User: My target is an ArsR family transcriptional regulator from the unclassified Parcubacteria group, possibly just one domain of it.

Target: MNRTTIDVKKVRRYLSAIAQPVRLDILLMLKGGELCVCDIYSALNISQNLTSHHLSVLTELGLLTSRKVGVKMLYSRDEKVLRACQTALSTLMTKDNSAVHMTTKKKCSISC

Starting antibody Fv: VH: EVQLQESGPSLVKPSQTLSLTCSVTGDIINLPFISWIRKFPGNKLEYMGYILEDGRPQYHPSLKSRISITRDTSKNQYYLQLNSVTTEDTATYYCASNNGIVWGAGTTVTVSS VL: DIVLTQSPATLSVTPGDSVSLSCRASQSVGGLLHWYQQKSHESPRLLIKYGKYLDSGIPSRFSGSGSGTDFTLSINSVETEDFGMYFCQQTLNGVFTFGGGTKLEIK

Predicted starting complex, target first:
């Protein structure tokens, strides 16, 4: 039971998005529940246009979801997508059991 | 690194306007908001308001008609005005950035006859 | 306004003790609560953001927990440089408020 299948391109896109400091902060503040864009904007201390940009990037990747309540837009984390990303990253970071050690298919012939 | 420094009078008479300046130096990229906070005798903190990068202020409702926060981007200076002061406005006044990540040293203002 | 109530008002301890400071909000602030330290003659310093995440450079003996209305700052094995004032702050709805503070002092 040594096989793992991950979508490396998708994991890389998620990690790149999360590594950006503002987007990481958005994910952290939303751990406490959903927030309207006004609360996110005022807590980030950056321009409203830049806030909207970061929210759009996260939403387009599926890491956030949004819903409209009256005139307000509410954002929350998509925990299924985040768990899938966590699982894929854990698989990537874990050594395969029973992995074939390449020793003799014609060993590394270059002296290092 | 960013540094913030408050300046202004240390003594203001009741009914006058308190005017303070926050001077910002260093790497100011990504500092669109400057906030004003004050600490009363007895160690109570009050968030007074902030000014957005586009120049729009947001004020605490309790200070609504008395407060003005403005800026001069060419000098990297931010200004606090508090009208019609009373002895209850005696406090140490701070400017701060990034929701309090970087604070100025503070300036103590006494309102007294 | 959202009122933040900190308790106790004063906490006297010996270095090496472990302590917990309480902050209770009059209504839910979700995770939008932050902790500051202010030592004598210094400006406040951010310790913990969003209830539980240490700011850069803050020692790991500090930790935060809670969400909604009840928040706790814990200091495991207090050191002499830890004495001073501790404030919680909420940042919901653009109208920010502070708690009344807890003074941590040497016994």
């Amino acid at each position: 039971m040594n096989r793992t299948t991950i979508d490396v391109k998708k994991v890389r896109r998620y990690l790149s998005a999360i590594a950006q400091p503002v987007r990481l902060d958005i994910l952290l503040m939303l751990k406490g529940g959903e927030l309207c864009v006004c609360d996110i904007y005022s807590a980030l201390n950056i321009s409203q246009n830049l806030t909207s940009h970061h929210l759009s990037v996260l939403t387009e990747l599926g890491l956030l979801t949004s819903r409209k309540v009256g005139v307000k837009m509410l954002y929350s984390r998509d925990e299924k997508v985040l768990r899938a990303c966590q699982t894929a990253l854990s698989t990537l970071m874990t050594k395969d059991n029973s992995a074939v050690h390449m020793t003799t298919k014609k060993k590394c012939s270059i002296s290092c | 690194e960013v540094q913030l420094q408050e300046s202004g009078p240390s003594l203001v008479k009741p009914s006058q306007t308190l005017s303070l300046t926050c001077s910002v130096t260093g790497d100011i990229i990504n500092l669109p908001f400057i906030s004003w906070i004050r600490k009363f005798p007895g160690n109570k903190l009050e968030y007074m308001g902030y000014i957005l990068e586009d120049g729009r202020p947001q004020y605490h409702p309790s200070l609504k008609s008395r407060i003005s926060i403005t800026r001069d981007t060419s000098k990297n200076q931010y200004y606090l005005q508090l009208n019609s002061v009373t002895t209850e406005d005696t406090a140490t006044y701070y400017c701060a950035s990034n929701n309090g990540i970087v604070w100025g040293a503070g300036t103590t203002v006494t309102v007294s006859s | 306004d959202i009122v933040l109530t900190q308790s106790p008002a004063t906490l006297s301890v010996t270095p090496g003790d472990s302590v917990s400071l309480s902050c209770r909000a009059s209504q839910s602030v979700g995770g939008l609560l932050h902790w500051y330290q202010q030592k004598s003659h210094e400006s406040p310093r951010l310790l913990i953001k969003y209830g539980k995440y240490l700011d850069s450079g803050i020692p790991s003996r500090f930790s935060g927990s809670g969400s909604g209305t009840d928040f706790t700052l814990s200091i495991n094995s207090v050191e002499t440089e830890d004495f001073g004032m501790y404030f919680c702050q909420q940042t919901l709805n653009g109208v920010f408020t502070f708690g009344g503070g807890t003074k941590l002092e040497i016994k």

How does this design sit?

Reply: All structures and outcomes here are computed predictions, untested by experiment. Numbering is sequential along each chain; H: and L: mark the heavy and light chains, and unprefixed residues are the target's.

The light chain covers a helical patch. L:Tyr50 lies against Asp25, Leu28 and Met29, L:Tyr53 against Leu28 and Lys31, and L:Leu32 against Met29 and Leu35, while L:Lys49 forms a salt bridge with Asp25. L:Leu92 meets Asp39, and L:Phe96 meets Ser42. The heavy chain gathers around Tyr41 and the Asn45–Ser47 loop, with hydrogen bonds from H:Phe33's backbone to Asn45, H:Glu53 to Ser47, and H:Asn99 to Ala43's backbone.

User: What does H:N99F/L:G31Q do?

Reply: It is predicted to diminish binding sharply. Phenylalanine cannot make the side-chain hydrogen bond that H:Asn99, in CDR-H3, offers Ala43, and glutamine adds bulk where L:Gly31 grazes Gly32. No reliable pose emerges, so either could be responsible.

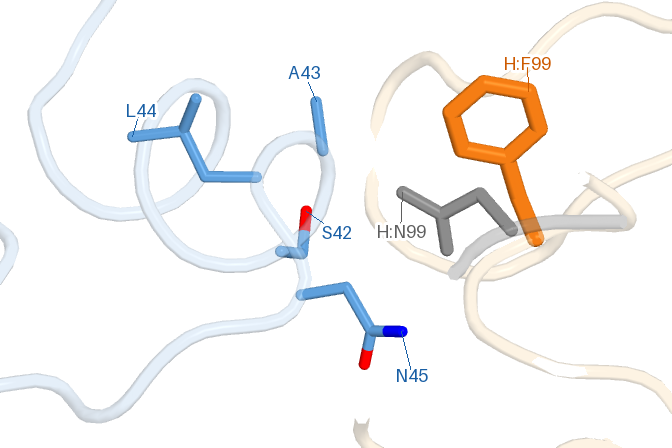
H:N99F overlaid on the parent's pose near Ala43 and Asn45, with the old side chain gray, the new one orange and target residues blue. The close-ups each come from a single predicted structure, whose polar contacts are dashed; the text counts only contacts that most of the models share.

User: And L:N93D/L:F96W, in CDR-L3?

Reply: This variant ranks lower, and its placement is uncertain. Aspartate may be repelled by Asp39, which L:Asn93 brushes, while tryptophan may crowd Ser42.

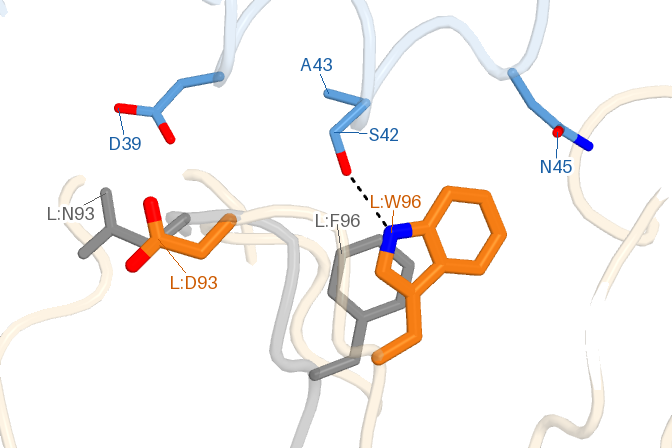
L:N93D/L:F96W beside Asp39 and Ser42.

User: How about H:N99L/L:Y50W?

Reply: Predicted binding is essentially unchanged. In CDR-L2, tryptophan covers Asp25, Leu28 and Met29 as tyrosine does. Leucine rests against Ala43 instead of hydrogen-bonding to it, and the H:Glu53–Ser47 bond and L:Leu92–Asp39 contact disappear. The H:Asn99 bond thus looks dispensable, at least in this pairing. The parent sequence stays.

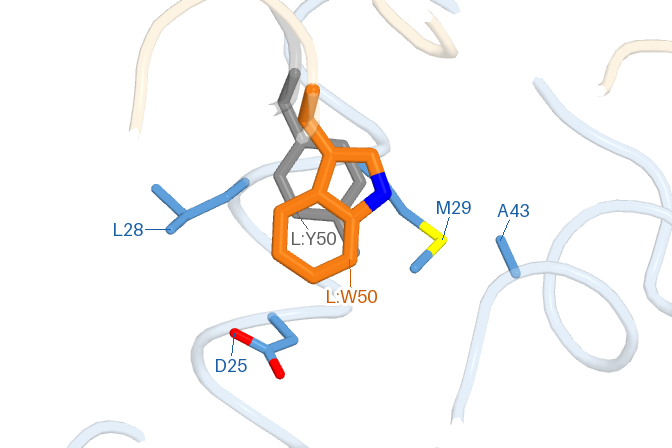
L:Y50W with Asp25, Leu28 and Met29.

User: What happens with L:L32Y/L:N93H?

Reply: Expect greatly reduced affinity. L:Leu32, in CDR-L1, fits against the hydrophobic Met29 and Leu35, where tyrosine may be too large. Histidine also changes the edge near Asp39, and without a dependable pose the cause stays open.

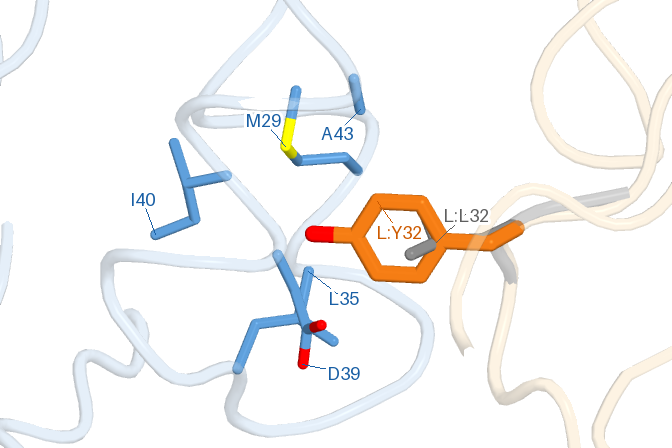
L:L32Y superimposed on the parent's pose near Met29 and Leu35.

User: And L:Y50R/L:Y53F?

Reply: The pair ranks lower, with no clear docking. Arginine could in principle pair with Asp25, but it gives up the ring covering Leu28 and Met29. Phenylalanine removes L:Tyr53's hydroxyl near Leu28 and Lys31.

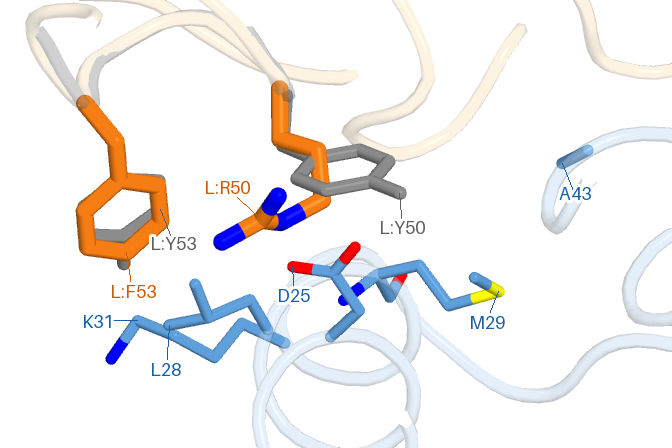
L:Y50R/L:Y53F overlaid on the parent's pose near Asp25, Leu28, Met29 and Lys31.

User: What about H:N98V/L:Y50N?

Reply: It ranks far lower and yields no trustworthy structure. Small, polar asparagine probably covers Leu28 and Met29 poorly, while valine puts a branched, nonpolar group where H:Asn98, in CDR-H3, skims Asn45.

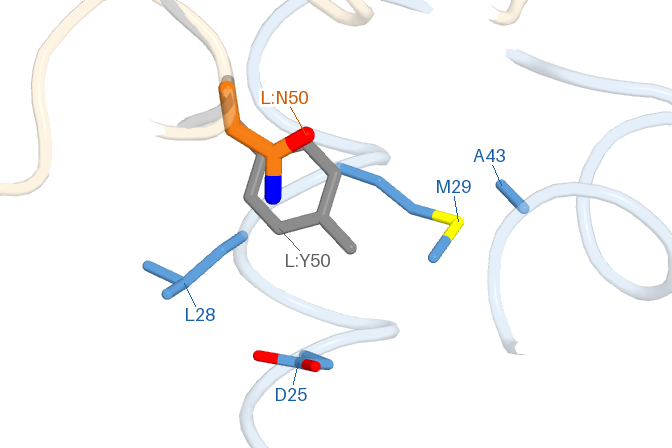
L:Y50N laid onto the parent's pose by Asp25, Leu28 and Met29.

User: How does H:F33I/L:Y50F fare?

Reply: It is predicted to diminish binding, and the pose is unresolved. Isoleucine removes the CDR-H1 ring lying against Tyr41, Asn45 and Ile46. L:Phe50 keeps its ring but has no hydroxyl to offer Asp25. Either loss might matter.

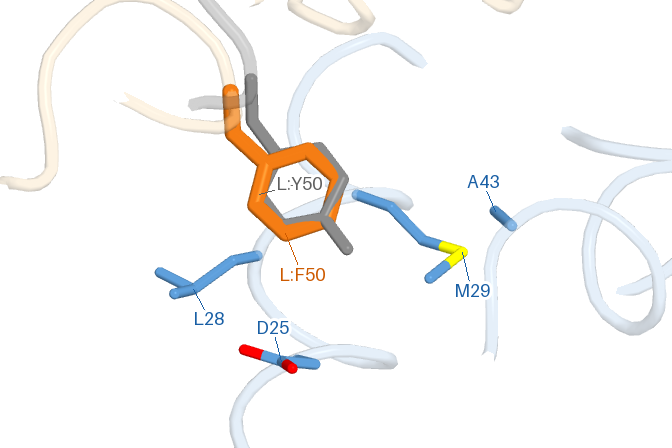
L:Y50F near Asp25, Leu28 and Met29.

User: And H:P32R/L:Y50Q?

Reply: Affinity is expected to fall. Long, charged arginine replaces the rigid CDR-H1 proline against Asn45, and glutamine removes the aromatic surface over Leu28 and Met29. The new contacts cannot be placed reliably.

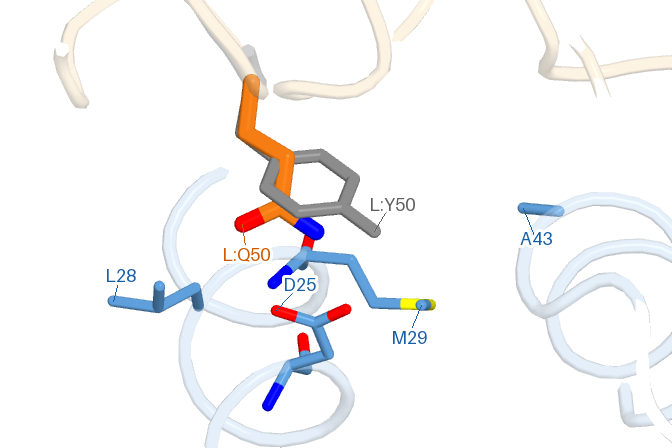
L:Y50Q superimposed on the parent's pose beside Asp25, Leu28 and Met29.

User: What if the pair is H:L52Q/L:Y50Q?

Reply: That also ranks lower, without a settled pose. H:Leu52, in CDR-H2, loses its nonpolar character beside Tyr41. The shared L:Y50Q is a plausible cause in both variants, though it never appears alone.

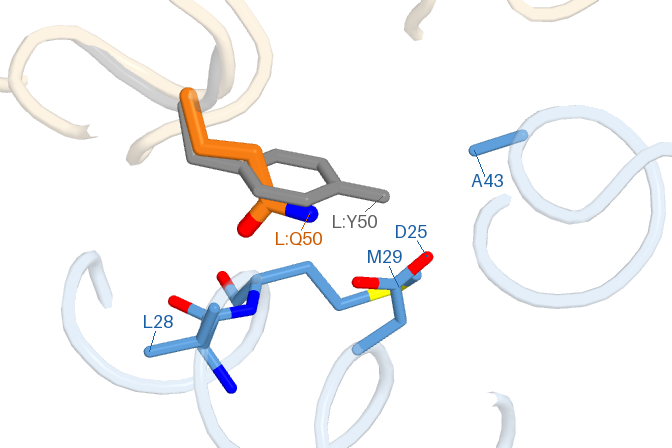
L:Y50Q overlaid on the parent's pose near Asp25, Leu28 and Met29.

User: What does L:L32Y/L:F96Y give?

Reply: A large predicted drop in binding. The docking is uncertain, and L:Tyr96 adds a hydroxyl near Ser42. Still, both variants carrying L:L32Y fall steeply, which suggests limited room beside Met29 and Leu35.

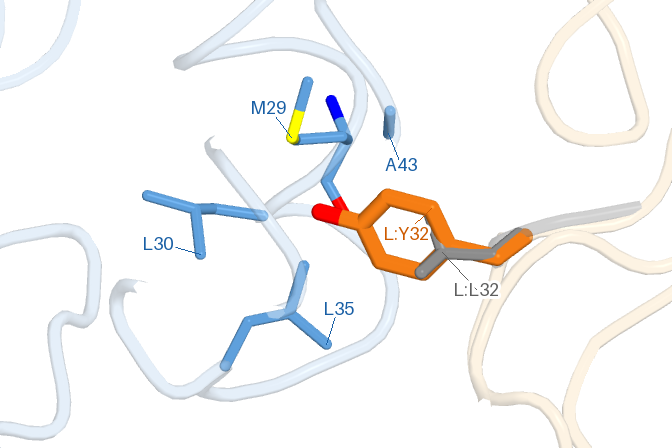
L:L32Y laid onto the parent's pose next to Met29, Leu30 and Leu35.

User: And H:N98T/H:N99Y?

Reply: This variant ranks lower, with no credible pose. Threonine adds branching near Asn45, and tyrosine replaces the asparagine bonded to Ala43. Since leucine seems tolerated at H:99 while both variants with a ring there decline, bulk may be the problem.

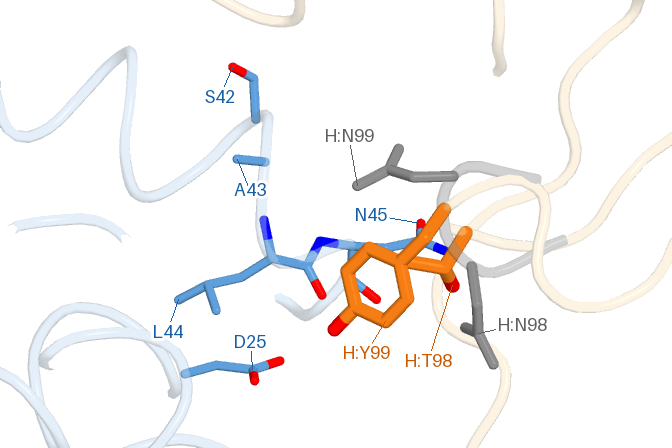
H:N98T/H:N99Y overlaid on the parent's pose near Ala43, Leu44 and Asn45.

User: How about H:L52A/H:E53Y?

Reply: It is expected to reduce affinity. Alanine offers Tyr41 less surface, and tyrosine removes the carboxylate that bonds to Ser47. Both seem plausible costs, but the structure is too uncertain to tell.

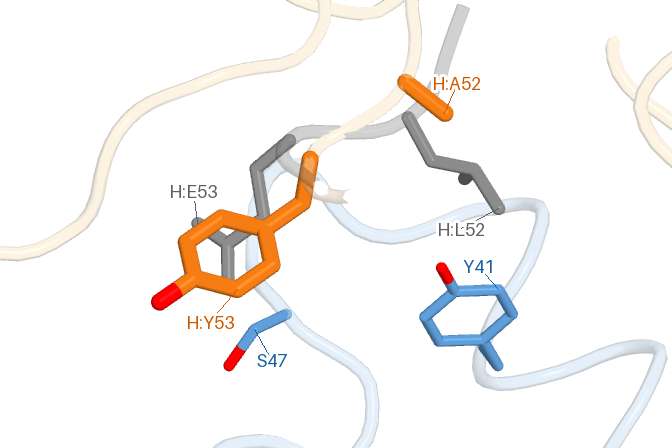
H:L52A/H:E53Y with Tyr41 and Ser47.

User: And H:P32V/L:N93L?

Reply: It ranks much lower. Valine relaxes proline's backbone constraint beside Asn45, and leucine puts a nonpolar group near the charged Asp39. With no firm pose, contacts cannot explain the size of the drop.

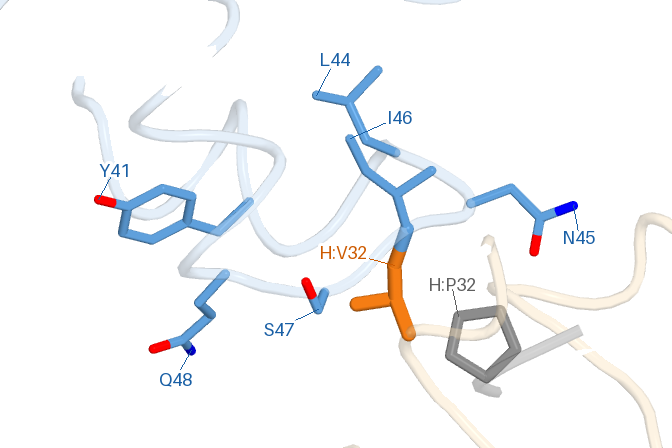
H:P32V near Tyr41, Asn45 and Ile46.

User: What about H:N98S/L:F96H?

Reply: This is predicted to boost binding greatly, and it becomes the parent sequence. Where phenylalanine only leans on Ser42, L:His96 hydrogen-bonds to Ser42's backbone and to Asn45. The smaller H:Ser98 settles against Asn45, which asparagine scarcely reaches.

The pose shifts too. Framework H:Tyr47 now bonds to Asn45, H:Tyr50 rests against it, and H:Leu52 meets Ile46, although L:Leu92 leaves Asp39. Satisfying the polar groups around Asn45 probably helps, but neither mutation can be credited alone.

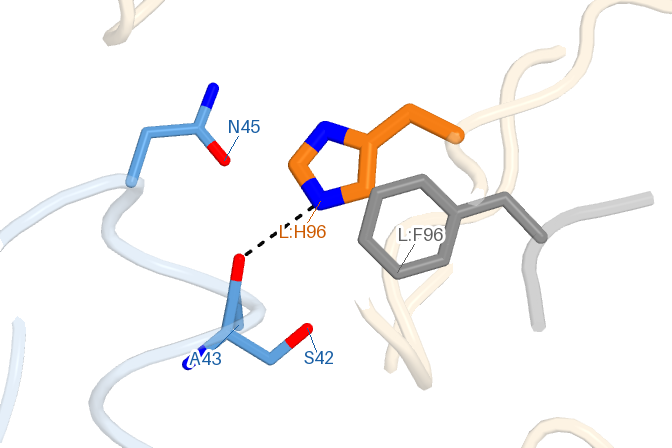
L:F96H with Ser42, Ala43 and Asn45.

User: From there, what does H:E53D/L:G30K do?

Reply: It ranks higher and is carried forward as the parent sequence. In CDR-L1, L:Gly30 has no steady contact, whereas lysine lies along Leu35 and forms a salt bridge with Asp39. L:Leu92 regains Asp39 as well. The shorter H:Asp53 packs less against Ser47 but keeps glutamate's hydrogen bonds to its side chain and backbone, and its contact with Leu50. The new charge pair is a likely contributor, though it is not isolated.

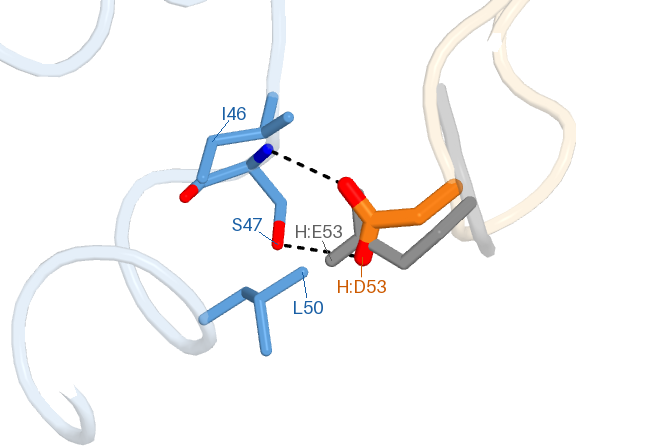
H:E53D beside Ile46, Ser47 and Leu50.

User: And H:D54N/L:G94T?

Reply: Binding is predicted to diminish. In CDR-L3, L:Gly94 bonds to Ser42 through its backbone; threonine loses that bond and only grazes the residue, perhaps because the loop needs glycine's flexibility. H:54, in CDR-H2, just brushes Ser47 either way.

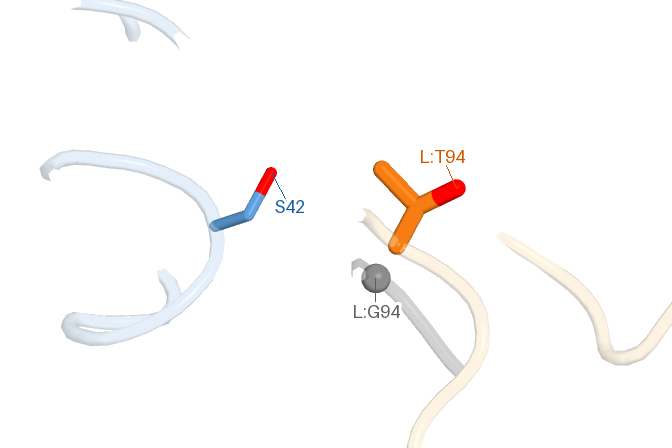
L:G94T next to Ser42.

User: How does H:S98K/L:K49N compare?

Reply: It ranks lower. Asparagine at framework position L:49 loses the salt bridge to Asp25. H:Lys98 takes over that bridge and touches Leu44, but gives up serine's fit against Asn45, and L:Leu32 loses a contact with Ala43. Supplying the charge from the heavy chain apparently does not compensate.

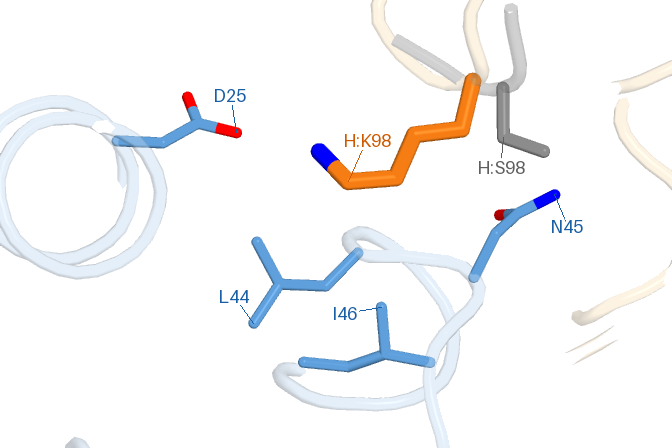
H:S98K with Asp25, Leu44 and Asn45.

User: And L:L32A/L:L92E?

Reply: This is expected to reduce affinity severely, and no convincing pose remains. Alanine probably leaves a gap where L:Leu32 meets Met29 and Ala43, while glutamate brings like charge to Asp39, where L:Leu92 rests.

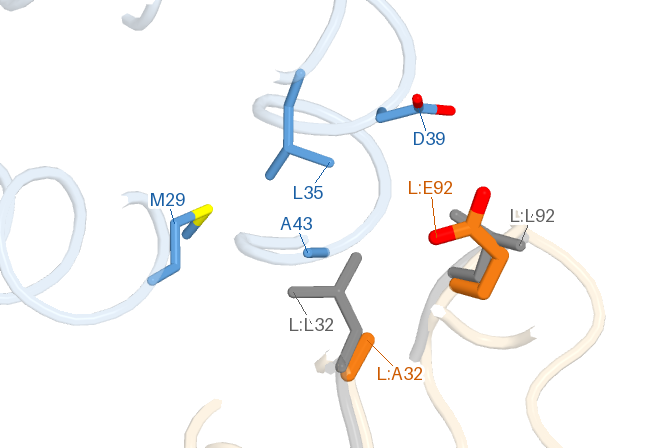
L:L32A/L:L92E overlaid on the parent's pose near Met29, Asp39 and Ala43.

User: Which design is best overall?

Reply: The one carrying H:E53D/H:N98S/L:G30K/L:F96H. It ranks far higher than the start, with a moderately confident predicted interface.

Final sequence: VH: EVQLQESGPSLVKPSQTLSLTCSVTGDIINLPFISWIRKFPGNKLEYMGYILDDGRPQYHPSLKSRISITRDTSKNQYYLQLNSVTTEDTATYYCASSNGIVWGAGTTVTVSS VL: DIVLTQSPATLSVTPGDSVSLSCRASQSVKGLLHWYQQKSHESPRLLIKYGKYLDSGIPSRFSGSGSGTDFTLSINSVETEDFGMYFCQQTLNGVHTFGGGTKLEIK

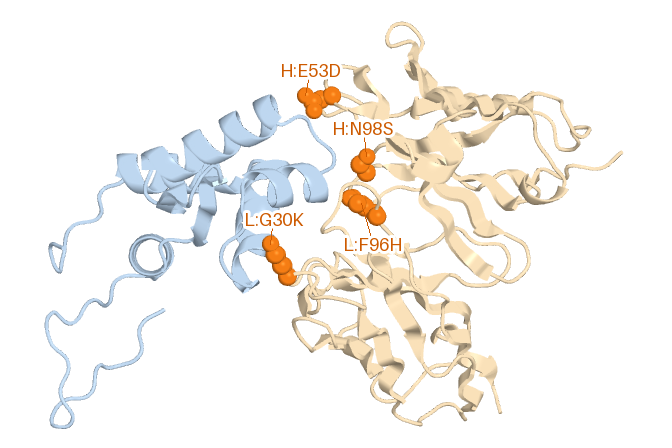
The whole final complex, with the target pale blue, the binder pale orange and side chains that differ from the start as orange spheres.

User: So what does this target want from a binder?

Reply: The predictions favor polar partners around Ser42, Asn45 and Ser47: histidine at L:96, a small serine at H:98, tyrosine at H:47, glycine at L:94 and a carboxylate at H:53. H:Tyr50 adds packing against Asn45, and H:Phe33 and H:Leu52 cover Ile46.

They also favor aromatic cover for Leu28 and Met29, from L:Tyr53 and from L:Tyr50, which bonds to Asp25 in the final design; tryptophan seems tolerated at L:50. A medium hydrophobic side chain suits L:32, and lysines at L:49 and L:30 complement Asp25 and Asp39.

They argue against acids near Asp39, rings at H:99, nonaromatic residues at L:50, and much larger or smaller side chains at L:32. Because every variant combines mutations, these preferences for individual positions remain inferences.